# Reading an Interface One Variant at a Time: A Minibinder Against YbeY

The target is the endoribonuclease YbeY from Candidatus Desantisbacteria.

Target sequence: MNIWILNQQKIASVKKEWSRGIVQRVLKAEGVKTDEVSIVFCDDDFIHELNKKYRGIDGATDVLSFSLGIEEQRDTEDGDKPVGIVSLGEIIISVETAARQAEECHHSIERELEILLIHGVLHLIGYDHSVEDWEQGKMYERQMGLLGELCK

Starting binder sequence: QPPFFDAEDVEELYEMLNYSASSSDAEAMEELKEAYEILAARASSPEEIRQVFRFVLLAYLRMQKRREVYQ

The predicted pose of the binder on its target:
């Protein structure tokens, strides 16, 4: 499994192996198998462009998840690996927004990035693809459980 | 050299593109990989390398099919 950490920003130092470890932990805890997932650490300008293009919102945001939908990529009747690469998709995080949110929440930027990484992975695996309110509450509970600590 | 954008960052994008090109029949991904090689080799400053990186990432995202985007 390849977990790509694509750093495109100069706002803060990002530890690539630490980031891979978080994504691996979430995927393992959720029982998800994939060949590839990509994480992009960027600034507000880059994520603003994506948010406008793909969601029609003229502004930056903290995280975007570009889901490919693993089940949509599989066409085998027994659930064996499909031919080719199975990619979960991409998680785009503005470190610039994360830094502001970390300060506002009185925790480290590393803690904020952990929250956003977990949140992004849960979206990629389909936790928030349902319109049912109780599934949104399940995502929040799962996100907090995976953090392993109370957020202050 | 800035501590937040360095040779490891440049190499990781190349490795991702190479993986994607070698595991699919998408000629466009191979062309994007080759463009990245050329543009990165021509860049003469850290900021130029960063702009090449950004451009290539935008192109990569546009080439992906059937995207659902969540916040």
């Amino acid at each position: 499994m390849n977990i790509w950490i694509l750093n495109q920003q100069k706002i803060a130092s990002v530890k690539k192996e630490w980031s891979r470890g978080i994504v691996q932990r979430v995927l393992k805890a959720e029982g998800v198998k994939t060949d590839e997932v990509s994480i992009v650490f960027c600034d507000d300008d880059f994520i603003h462009e994506l948010n406008k293009k793909y969601r029609g919102i003229d502004g930056a945001t903290d995280v975007l998840s570009f889901s490919l939908g693993i089940e949509e990529q599989r066409d085998t009747e027994d659930g064996d690996k499909p031919v080719g690469i199975v990619s979960l998709g991409e998680i785009i995080i503005s470190v610039e927004t994360a830094a502001r949110q970390a300060e506002e929440c009185h925790h480290s930027i590393e803690r904020e990035l952990e929250i956003l990484l977990i949140h992004g992975v849960l979206h990629l695996i389909g936790y928030d693809h349902s319109v049912e309110d109780w599934e949104q509450g399940k995502m929040y509970e799962r996100q907090m459980g995976l953090l392993g600590e109370l957020c202050k | 050299q800035p501590p937040f954008f360095d040779a490891e960052d440049v190499e990781e994008l190349y490795e991702m593109l190479n993986y994607s090109a070698s595991s699919s029949d998408a000629e466009a991904m191979e062309e994007l990989k080759e463009a990245y090689e050329i543009l990165a080799a021509r860049a003469s400053s850290p900021e130029e390398i960063r702009q090449v990186f950004r451009f290539v990432l935008l192109a990569y995202l546009r080439m992906q099919k059937r995207r659902e985007v969540y916040q």

All structures, contacts and binding outcomes described here are computed predictions, and none has been measured in the laboratory.

## 1. Y19→E + R54→K

The short version for Y19→E + R54→K, judged against the starting design as the baseline: likely far worse binding. The baseline stayed as it was.

Binder residue Y19, in helix 1, had rested against target residues N2, W4, E36 and I85. Binder residue R54, in helix 3, had lain over target F46 and paired with the acids D45 and E49. The variant had no reliable predicted placement, so its new contacts cannot be read. One plausible factor is that E19 put a negative charge near the target's own E36, but the two substitutions were not separated.

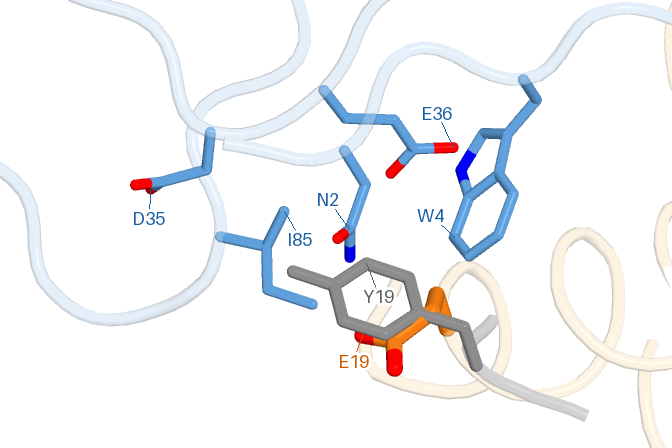
Close-up of Y19→E with target residues N2, W4, D35, E36 and I85; the old side chain is gray, the new one orange and the target blue. The close-ups each come from a single predicted structure, whose polar contacts are dashed; only those that persist from model to model count as bonds in the text.

## 2. E12→R + Y70→F

The E12→R + Y70→F variant's affinity for the target is estimated to be lower than that of the baseline, which was kept.

In helix 1, the binder's E12 had formed salt bridges with target K16 and R20 and a hydrogen bond to the backbone of I5. R12 kept only contacts with W4 and L6. A likely reason for the loss is that R12 brought positive charge towards two positively charged target residues. In the C-terminal loop, F70 kept the backbone pairing with target S65 but lost the tyrosine's hydrogen bond to H129. The contacts do not show how much each change cost.

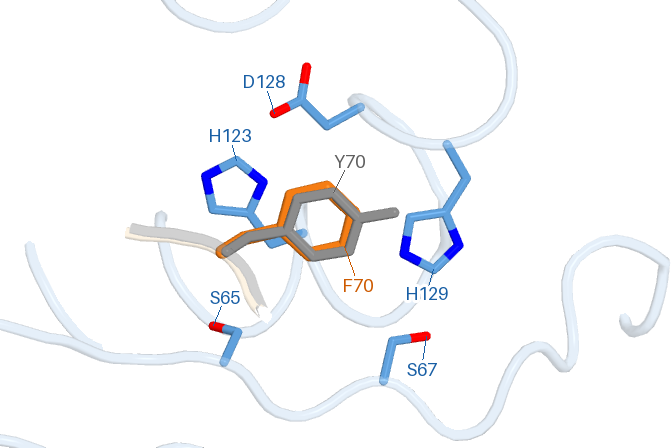
Close-up of Y70→F with target residues S65, S67, H123, D128 and H129.

## 3. R50→K + L57→I

R50→K + L57→I is predicted to improve binding, and this variant became the new baseline.

Both positions are in the binder's helix 3. K50 kept the salt bridge with target D43 but gave up the arginine's contact with K10. I57 stayed against the same two target residues as the leucine, V40 and F46. Both swaps were conservative, preserving charge at one site and a greasy surface at the other. That fits a retained interface, but it does not explain the gain. Elsewhere, the backbone of F4 picked up a hydrogen bond to K10, while F5 lost its contact with N7 and F53 its contact with L6.

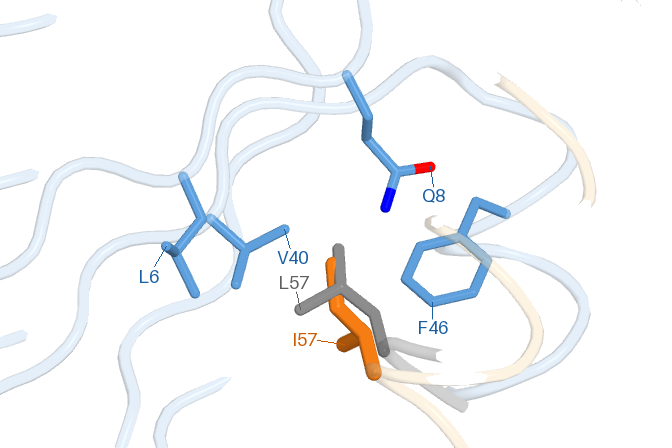
Close-up of L57→I with target residues L6, Q8, V40 and F46.

## 4. F4→Y + E15→Q + Y19→I

The F4→Y + E15→Q + Y19→I variant of the binder is predicted to lose a great deal of affinity, so the baseline did not change.

The predicted contacts changed surprisingly little. Y4, in the N-terminal loop, lay against target K10, and Q15, in helix 1, still touched W4. I19 kept W4 and E36 but lost I85. The loss of an aromatic ring at position 19 may have contributed, since isoleucine offers W4 a different kind of surface. Still, three substitutions came together, and the contacts alone do not account for so large a drop.

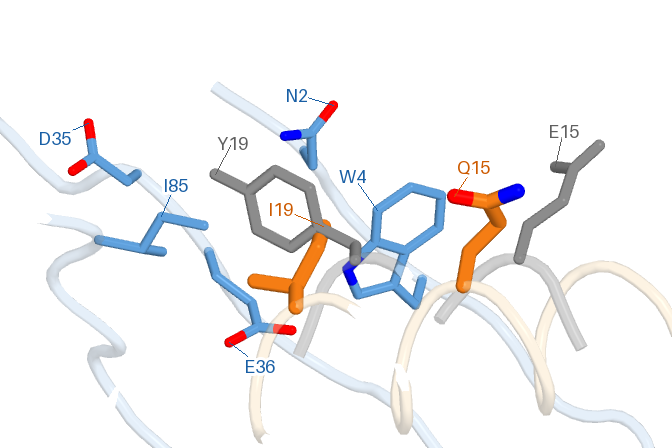
Close-up of Y19→I and E15→Q with target residues N2, W4, D35, E36 and I85.

## 5. E12→F + Y19→F + L61→V + R66→E

The short version for E12→F + Y19→F + L61→V + R66→E: likely far worse binding. The baseline was retained.

In the baseline, the binder's E12 bridged target K16 and R20, Y19 lay on W4, E36 and I85, and L61 in helix 3 filled a site beside L50, F66 and E90. R66, at the start of the short C-terminal strand, only grazed S67 and L68. The model could not settle on a binding pose for the variant. F12 carries no charge to answer K16 and R20, which is a reasonable suspicion for part of the loss, but nothing here isolates it from the other three changes.

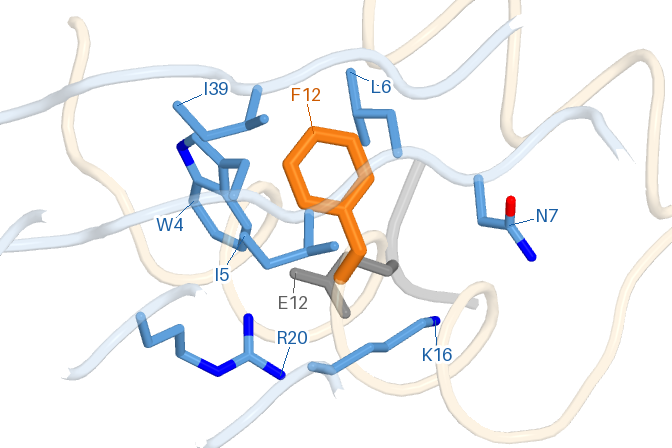
Close-up of E12→F, with the variant laid onto the earlier design's pose, and target residues W4, I5, L6, N7, K16, R20 and I39.

## 6. F4→Y + L13→Q + L58→Y + L61→Y

The F4→Y + L13→Q + L58→Y + L61→Y variant's affinity for the target is estimated to be far lower than that of the baseline, which remained in place.

The binder's L13, in helix 1, had sat against target L6. In helix 3, L58 had covered F46 and E49, while L61 had touched L50, F66 and E90. Again the predicted pose was too uncertain to give new contacts. The larger tyrosines may have been hard to fit where leucines had been, and Q13 put a polar group opposite L6. The responsible change cannot be singled out.

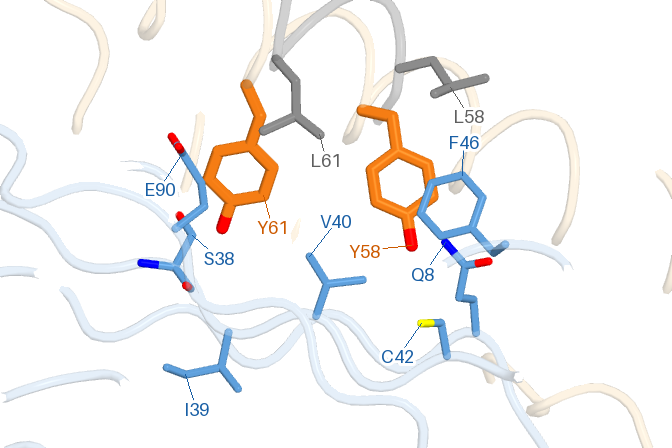
Close-up of L58→Y and L61→Y, with the variant laid onto the earlier design's pose, and target residues Q8, S38, I39, V40, C42, F46 and E90.

## 7. D25→G + R62→E + Y70→F

D25→G + R62→E + Y70→F is predicted to improve binding, and this variant replaced the baseline.

The clearest change was in helix 3. The binder's R62 had sat near target K53, positive beside positive, whereas E62 formed a salt bridge with it. This reversal of charge probably helped. G25, in a loop, had no steady contact with the target, just like the aspartate before it. F70 kept its backbone pairing with S65 and its contact with H123, exchanging S67 for D128. F70 had also been part of the weaker variant with E12→R, so its own effect remains open.

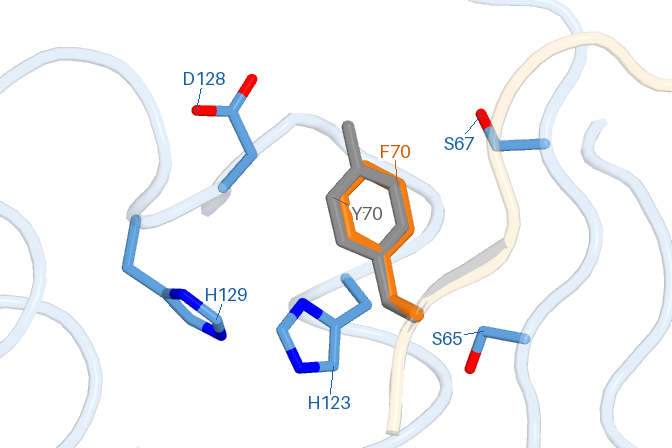
Close-up of Y70→F with target residues S65, S67, H123, D128 and H129.

## 8. I57→Q + F70→L

The I57→Q + F70→L variant of the binder is predicted to lose much of its affinity, and the baseline stood.

The binder's I57, in helix 3, had rested on target F46. F70, in the C-terminal loop, had touched H123 and D128 while its backbone paired with S65. No trustworthy pose emerged for the variant. Glutamine is polar where isoleucine had offered F46 a nonpolar surface, so Q57 is a likely contributor, though F70→L was never tested apart from it.

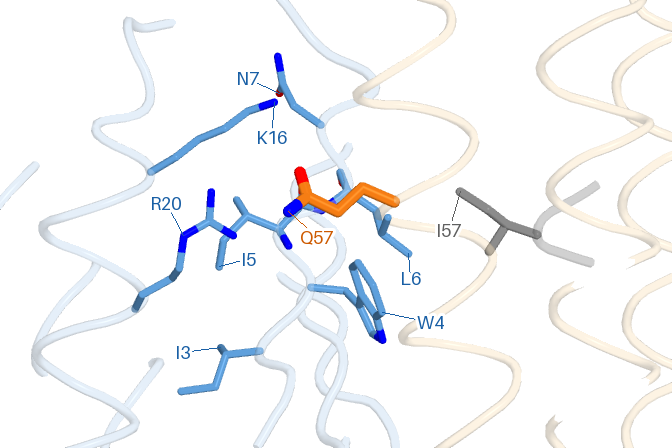
Close-up of I57→Q, with the variant laid onto the earlier design's pose, and target residues I3, W4, I5, L6, N7, K16 and R20.

## 9. E8→R + E15→M + E68→K

The short version for E8→R + E15→M + E68→K: likely far worse binding. The baseline was left unchanged.

The whole binder moved in the predicted complex. E15, in helix 1, lost its contact with target W4 when it became M15, and M29 and K33 from helix 2 took up places there instead. F4 and F5 came away from K10, N7 and Q8. At the C-terminal strand, K68 kept the backbone pairing with S67 and removed a negative charge from near D128. That local relief evidently did not compensate for the shift, whose trigger is unclear.

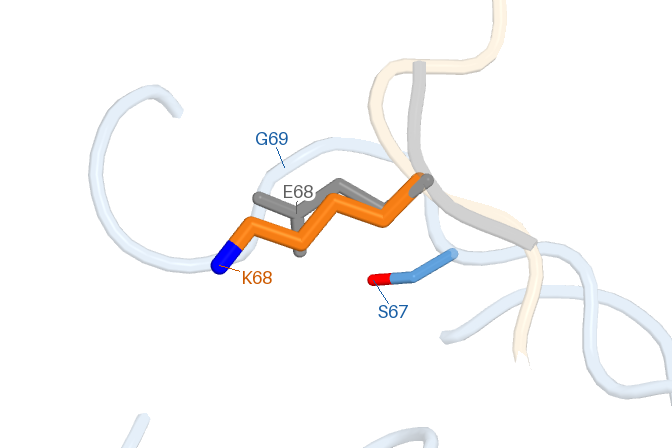
Close-up of E68→K with target residues S67 and G69.

## 10. D9→S + R54→H + Q64→E

The D9→S + R54→H + Q64→E variant's affinity for the target is estimated to be far below that of the baseline, which was carried on.

In helix 1, the binder's D9 had formed a hydrogen bond to target N7 and a salt bridge with K16. S9 had no steady contact, and the binder shifted, with F4 and F5 again leaving their sites. Loss of the negative charge facing K16 may have loosened this end. In helix 3, H54 still lay on F46, and E64 moved onto L68.

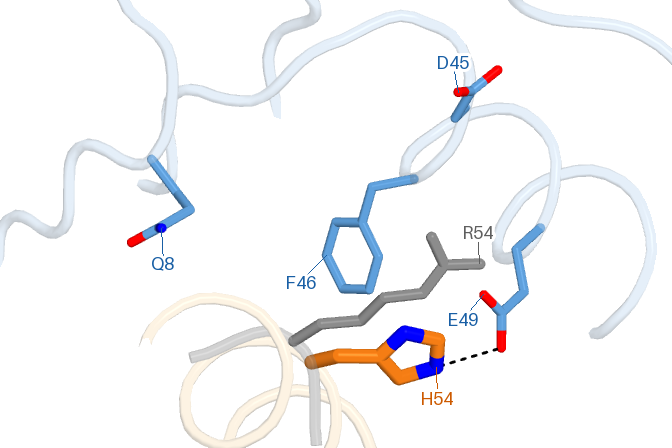
Close-up of R54→H with target residues Q8, D45, F46 and E49.

## 11. Y19→F + L58→I + E68→P + F70→R

Y19→F + L58→I + E68→P + F70→R is predicted to improve binding, and it became the baseline.

F19 kept the aromatic contact with target W4 and E36 and also reached I85. In helix 3, I58 stayed on F46 and gained L50 and K53. P68 gave up a backbone pairing with S67 and moved away from the like charge of D128, settling against Y54, R55 and F66. The backbone of R70 bonded to H123, while neighboring V69 took over the pairing with S65. The salt bridge between E62 and K53 disappeared. The added nonpolar contact is a plausible reason for the gain, shared among the four changes.

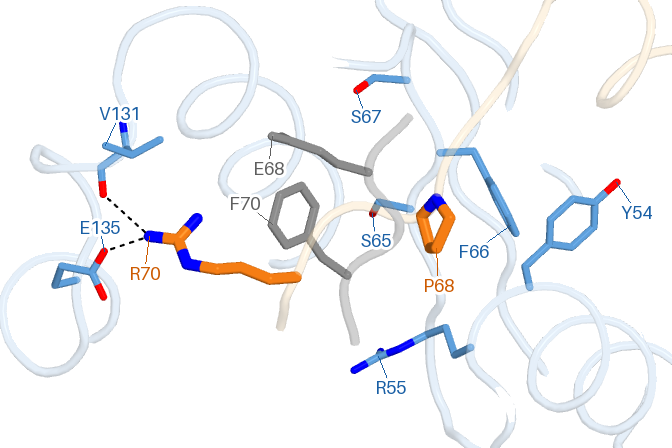
Close-up of E68→P and F70→R with target residues Y54, R55, S65, F66, S67, V131 and E135.

## 12. F4→Y + E8→F + D9→K + E12→D

The F4→Y + E8→F + D9→K + E12→D variant of the binder is predicted to lose affinity heavily, so the baseline held.

All four altered residues lost steady contact with the target as the binder shifted. Beforehand, D9 had bridged target K10 and K16, and E12 had bridged K16 and R20. K9 placed a positive charge where those lysines had met a negative one, a likely source of repulsion. D12 kept its charge but is shorter than glutamate. The separate costs are unknown.

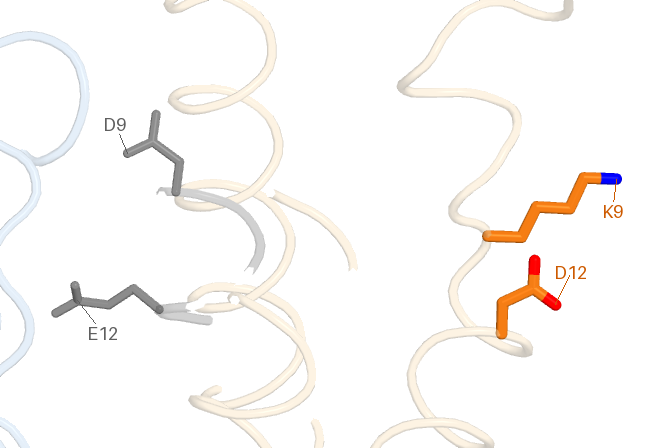
Close-up of E12→D and D9→K, with the old binder laid onto the new pose and no target residue close enough to be drawn.

## 13. E8→D + S20→D + R54→K + Y60→D

The short version for E8→D + S20→D + R54→K + Y60→D: likely far worse binding. The baseline was not replaced.

The binder's R54 had held target D43 and D45 while covering F46. E8, S20 and Y60 made only glancing contacts, the last two near E36. The variant's position on the target was too uncertain to interpret. D20 and D60 both added negative charge near E36, which may have hurt. K54 kept the positive charge, so charge loss cannot explain any harm from that swap.

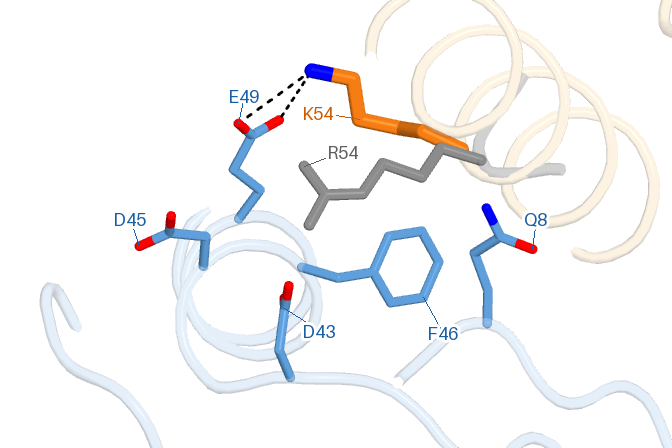
Close-up of R54→K with target residues Q8, D43, D45, F46 and E49.

## 14. I38→R + F53→M

The I38→R + F53→M variant's affinity for the target is estimated to be close to that of the baseline, and the baseline was kept.

Position 38, in helix 2, had no steady contact with the target before or after. In helix 3, F53 had lain on target Q8, which M53 merely brushed, along with N7. R54 gained hydrogen bonds to Q8, while the E12–K16 and K50–D43 salt bridges were lost. These gains and losses may roughly cancel, and methionine is still a nonpolar side chain.

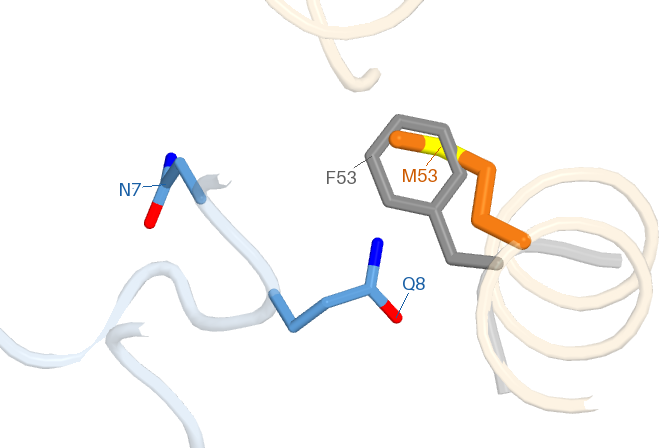
Close-up of F53→M with target residues N7 and Q8.

## 15. D9→E + F53→M + R54→S

D9→E + F53→M + R54→S is predicted to weaken binding severely, and the baseline was unchanged.

E9 still touched target N7 but lost the aspartate's hydrogen bond and its salt bridges with K10 and K16. M53 kept its place on Q8. S54 formed a hydrogen bond to Q8 and stayed near F46, but it could not replace the arginine's salt bridges with D43 and D45. The lost charge pairs are a reasonable explanation, at either end of the interface.

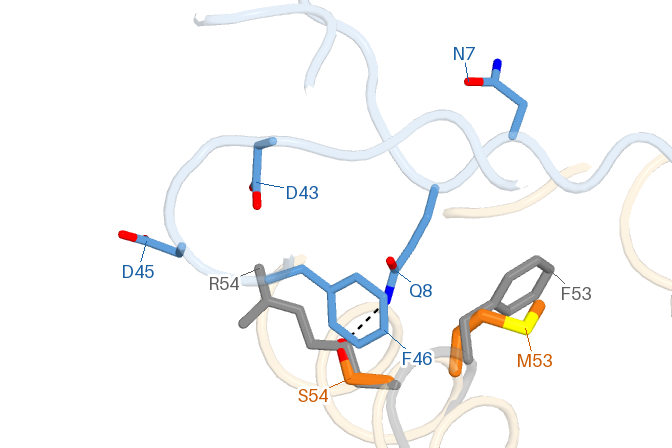
Close-up of R54→S and F53→M with target residues N7, Q8, D43, D45 and F46.

## 16. F53→M + R54→S

The F53→M + R54→S variant of the binder is predicted to lose much of its affinity, leaving the baseline in place.

This pair repeated the previous variant with D9 restored, so the D9 substitution was not needed for a large loss. M53 had also been tolerated alongside I38→R. Together, these comparisons point to R54→S as the likely main cause. Serine is small and uncharged, and the salt bridges with target D43 and D45 were gone again.

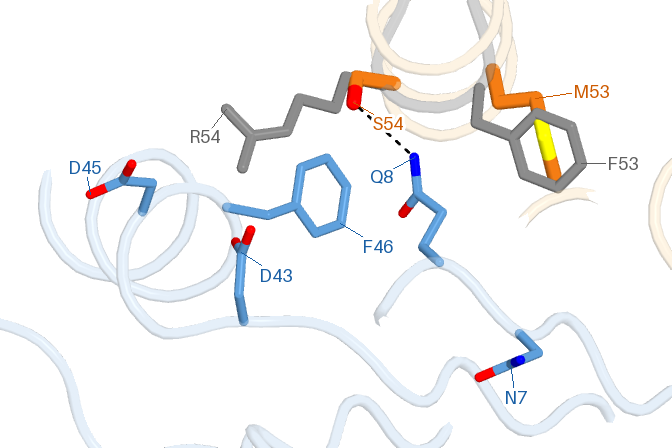
Close-up of R54→S and F53→M with target residues N7, Q8, D43, D45 and F46.

## 17. M16→H + L61→I + R67→P + R70→K

The short version for M16→H + L61→I + R67→P + R70→K: likely far worse binding. The baseline was retained.

The binder's M16, in helix 1, had covered target W4 and L6. L61 had sat among Y54, F66 and E90, R67 had paired backbone to backbone with S67, and the backbone of R70 had bonded to H123. The prediction offered no dependable new pose. Histidine is more polar than methionine and may suit W4 and L6 less well, but four changes at once leave the cause unresolved.

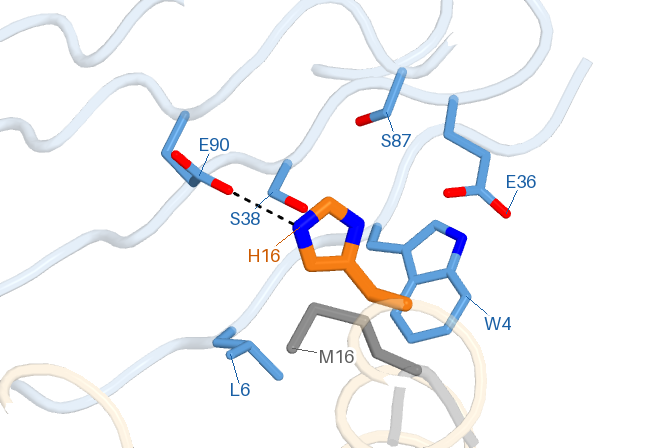
Close-up of M16→H with target residues W4, L6, E36, S38, S87 and E90.

## 18. E12→L + L13→A + E62→K + P68→E

The E12→L + L13→A + E62→K + P68→E variant's affinity for the target is estimated to be far lower than that of the baseline, which stayed the best.

L12 lost the salt bridges with target K16 and R20 and only skimmed its surroundings. A13, a much smaller side chain, scarcely reached L6. K62 returned a positive charge to the neighborhood of K53, and E68 regained the backbone pairing with S67 but lost the proline's contacts. Missing charge pairs and reduced nonpolar contact both fit the result, without showing which mattered most.

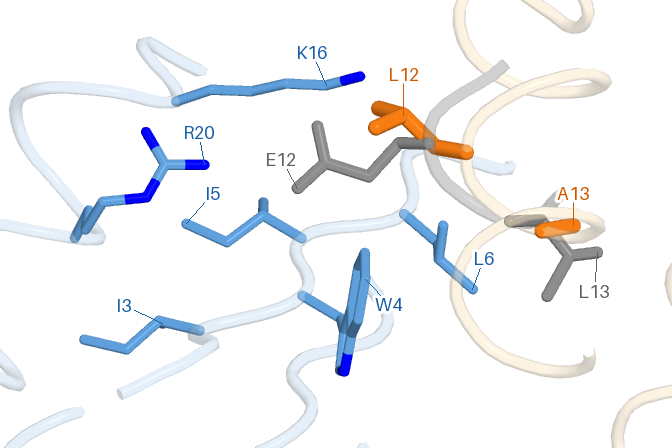
Close-up of E12→L and L13→A with target residues I3, W4, I5, L6, K16 and R20.

## The best design and what this target wants

The overall best was the variant with Y19→F + L58→I + E68→P + F70→R, built on the two earlier improvements. It is predicted to bind far better than the starting design.

Final binder sequence: QPPFFDAEDVEELYEMLNFSASSSGAEAMEELKEAYEILAARASSPEEIKQVFRFVIIAYLEMQKRRPVRQ

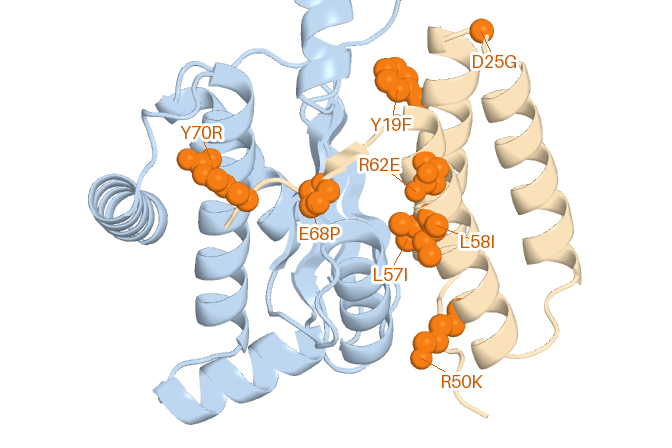
The whole final complex, with the target pale blue, the binder pale orange and the side chains that differ from the start shown as orange spheres.

On helix 1, the predictions favor acids at D9 and E12, facing the target's K10, K16 and R20. Arginine, phenylalanine, aspartate and leucine at position 12 all appeared in weaker variants, though always with other changes. Between and beyond these acids, L13 and M16 supply nonpolar contact to W4 and L6. An aromatic residue seems to suit position 19: phenylalanine featured in the best design, although it also appeared in one failed combination. Glutamate and isoleucine there featured only in losses.

On helix 3, R54 looks especially valuable opposite D43 and D45. The serine comparison is the strongest evidence, while lysine and histidine were tested only in company. K50 adds a second positive charge near D43. Positions 57 and 58 favor isoleucine against F46, and L61 is best left alone on present evidence. Position 53 appears more forgiving. Near K53, a negative or neutral side chain at position 62 is a safer choice than a positive one.

At the C-terminal end, the predictions favor keeping the backbone pairing with S65 and S67, with P68 resting on Y54, R55 and F66. R70 belongs to the best design, but its separate contribution is unproven. The main things to avoid are positive charge facing K10, K16 and R20, loss of R54, and polar replacements where the binder meets W4, L6 or F46.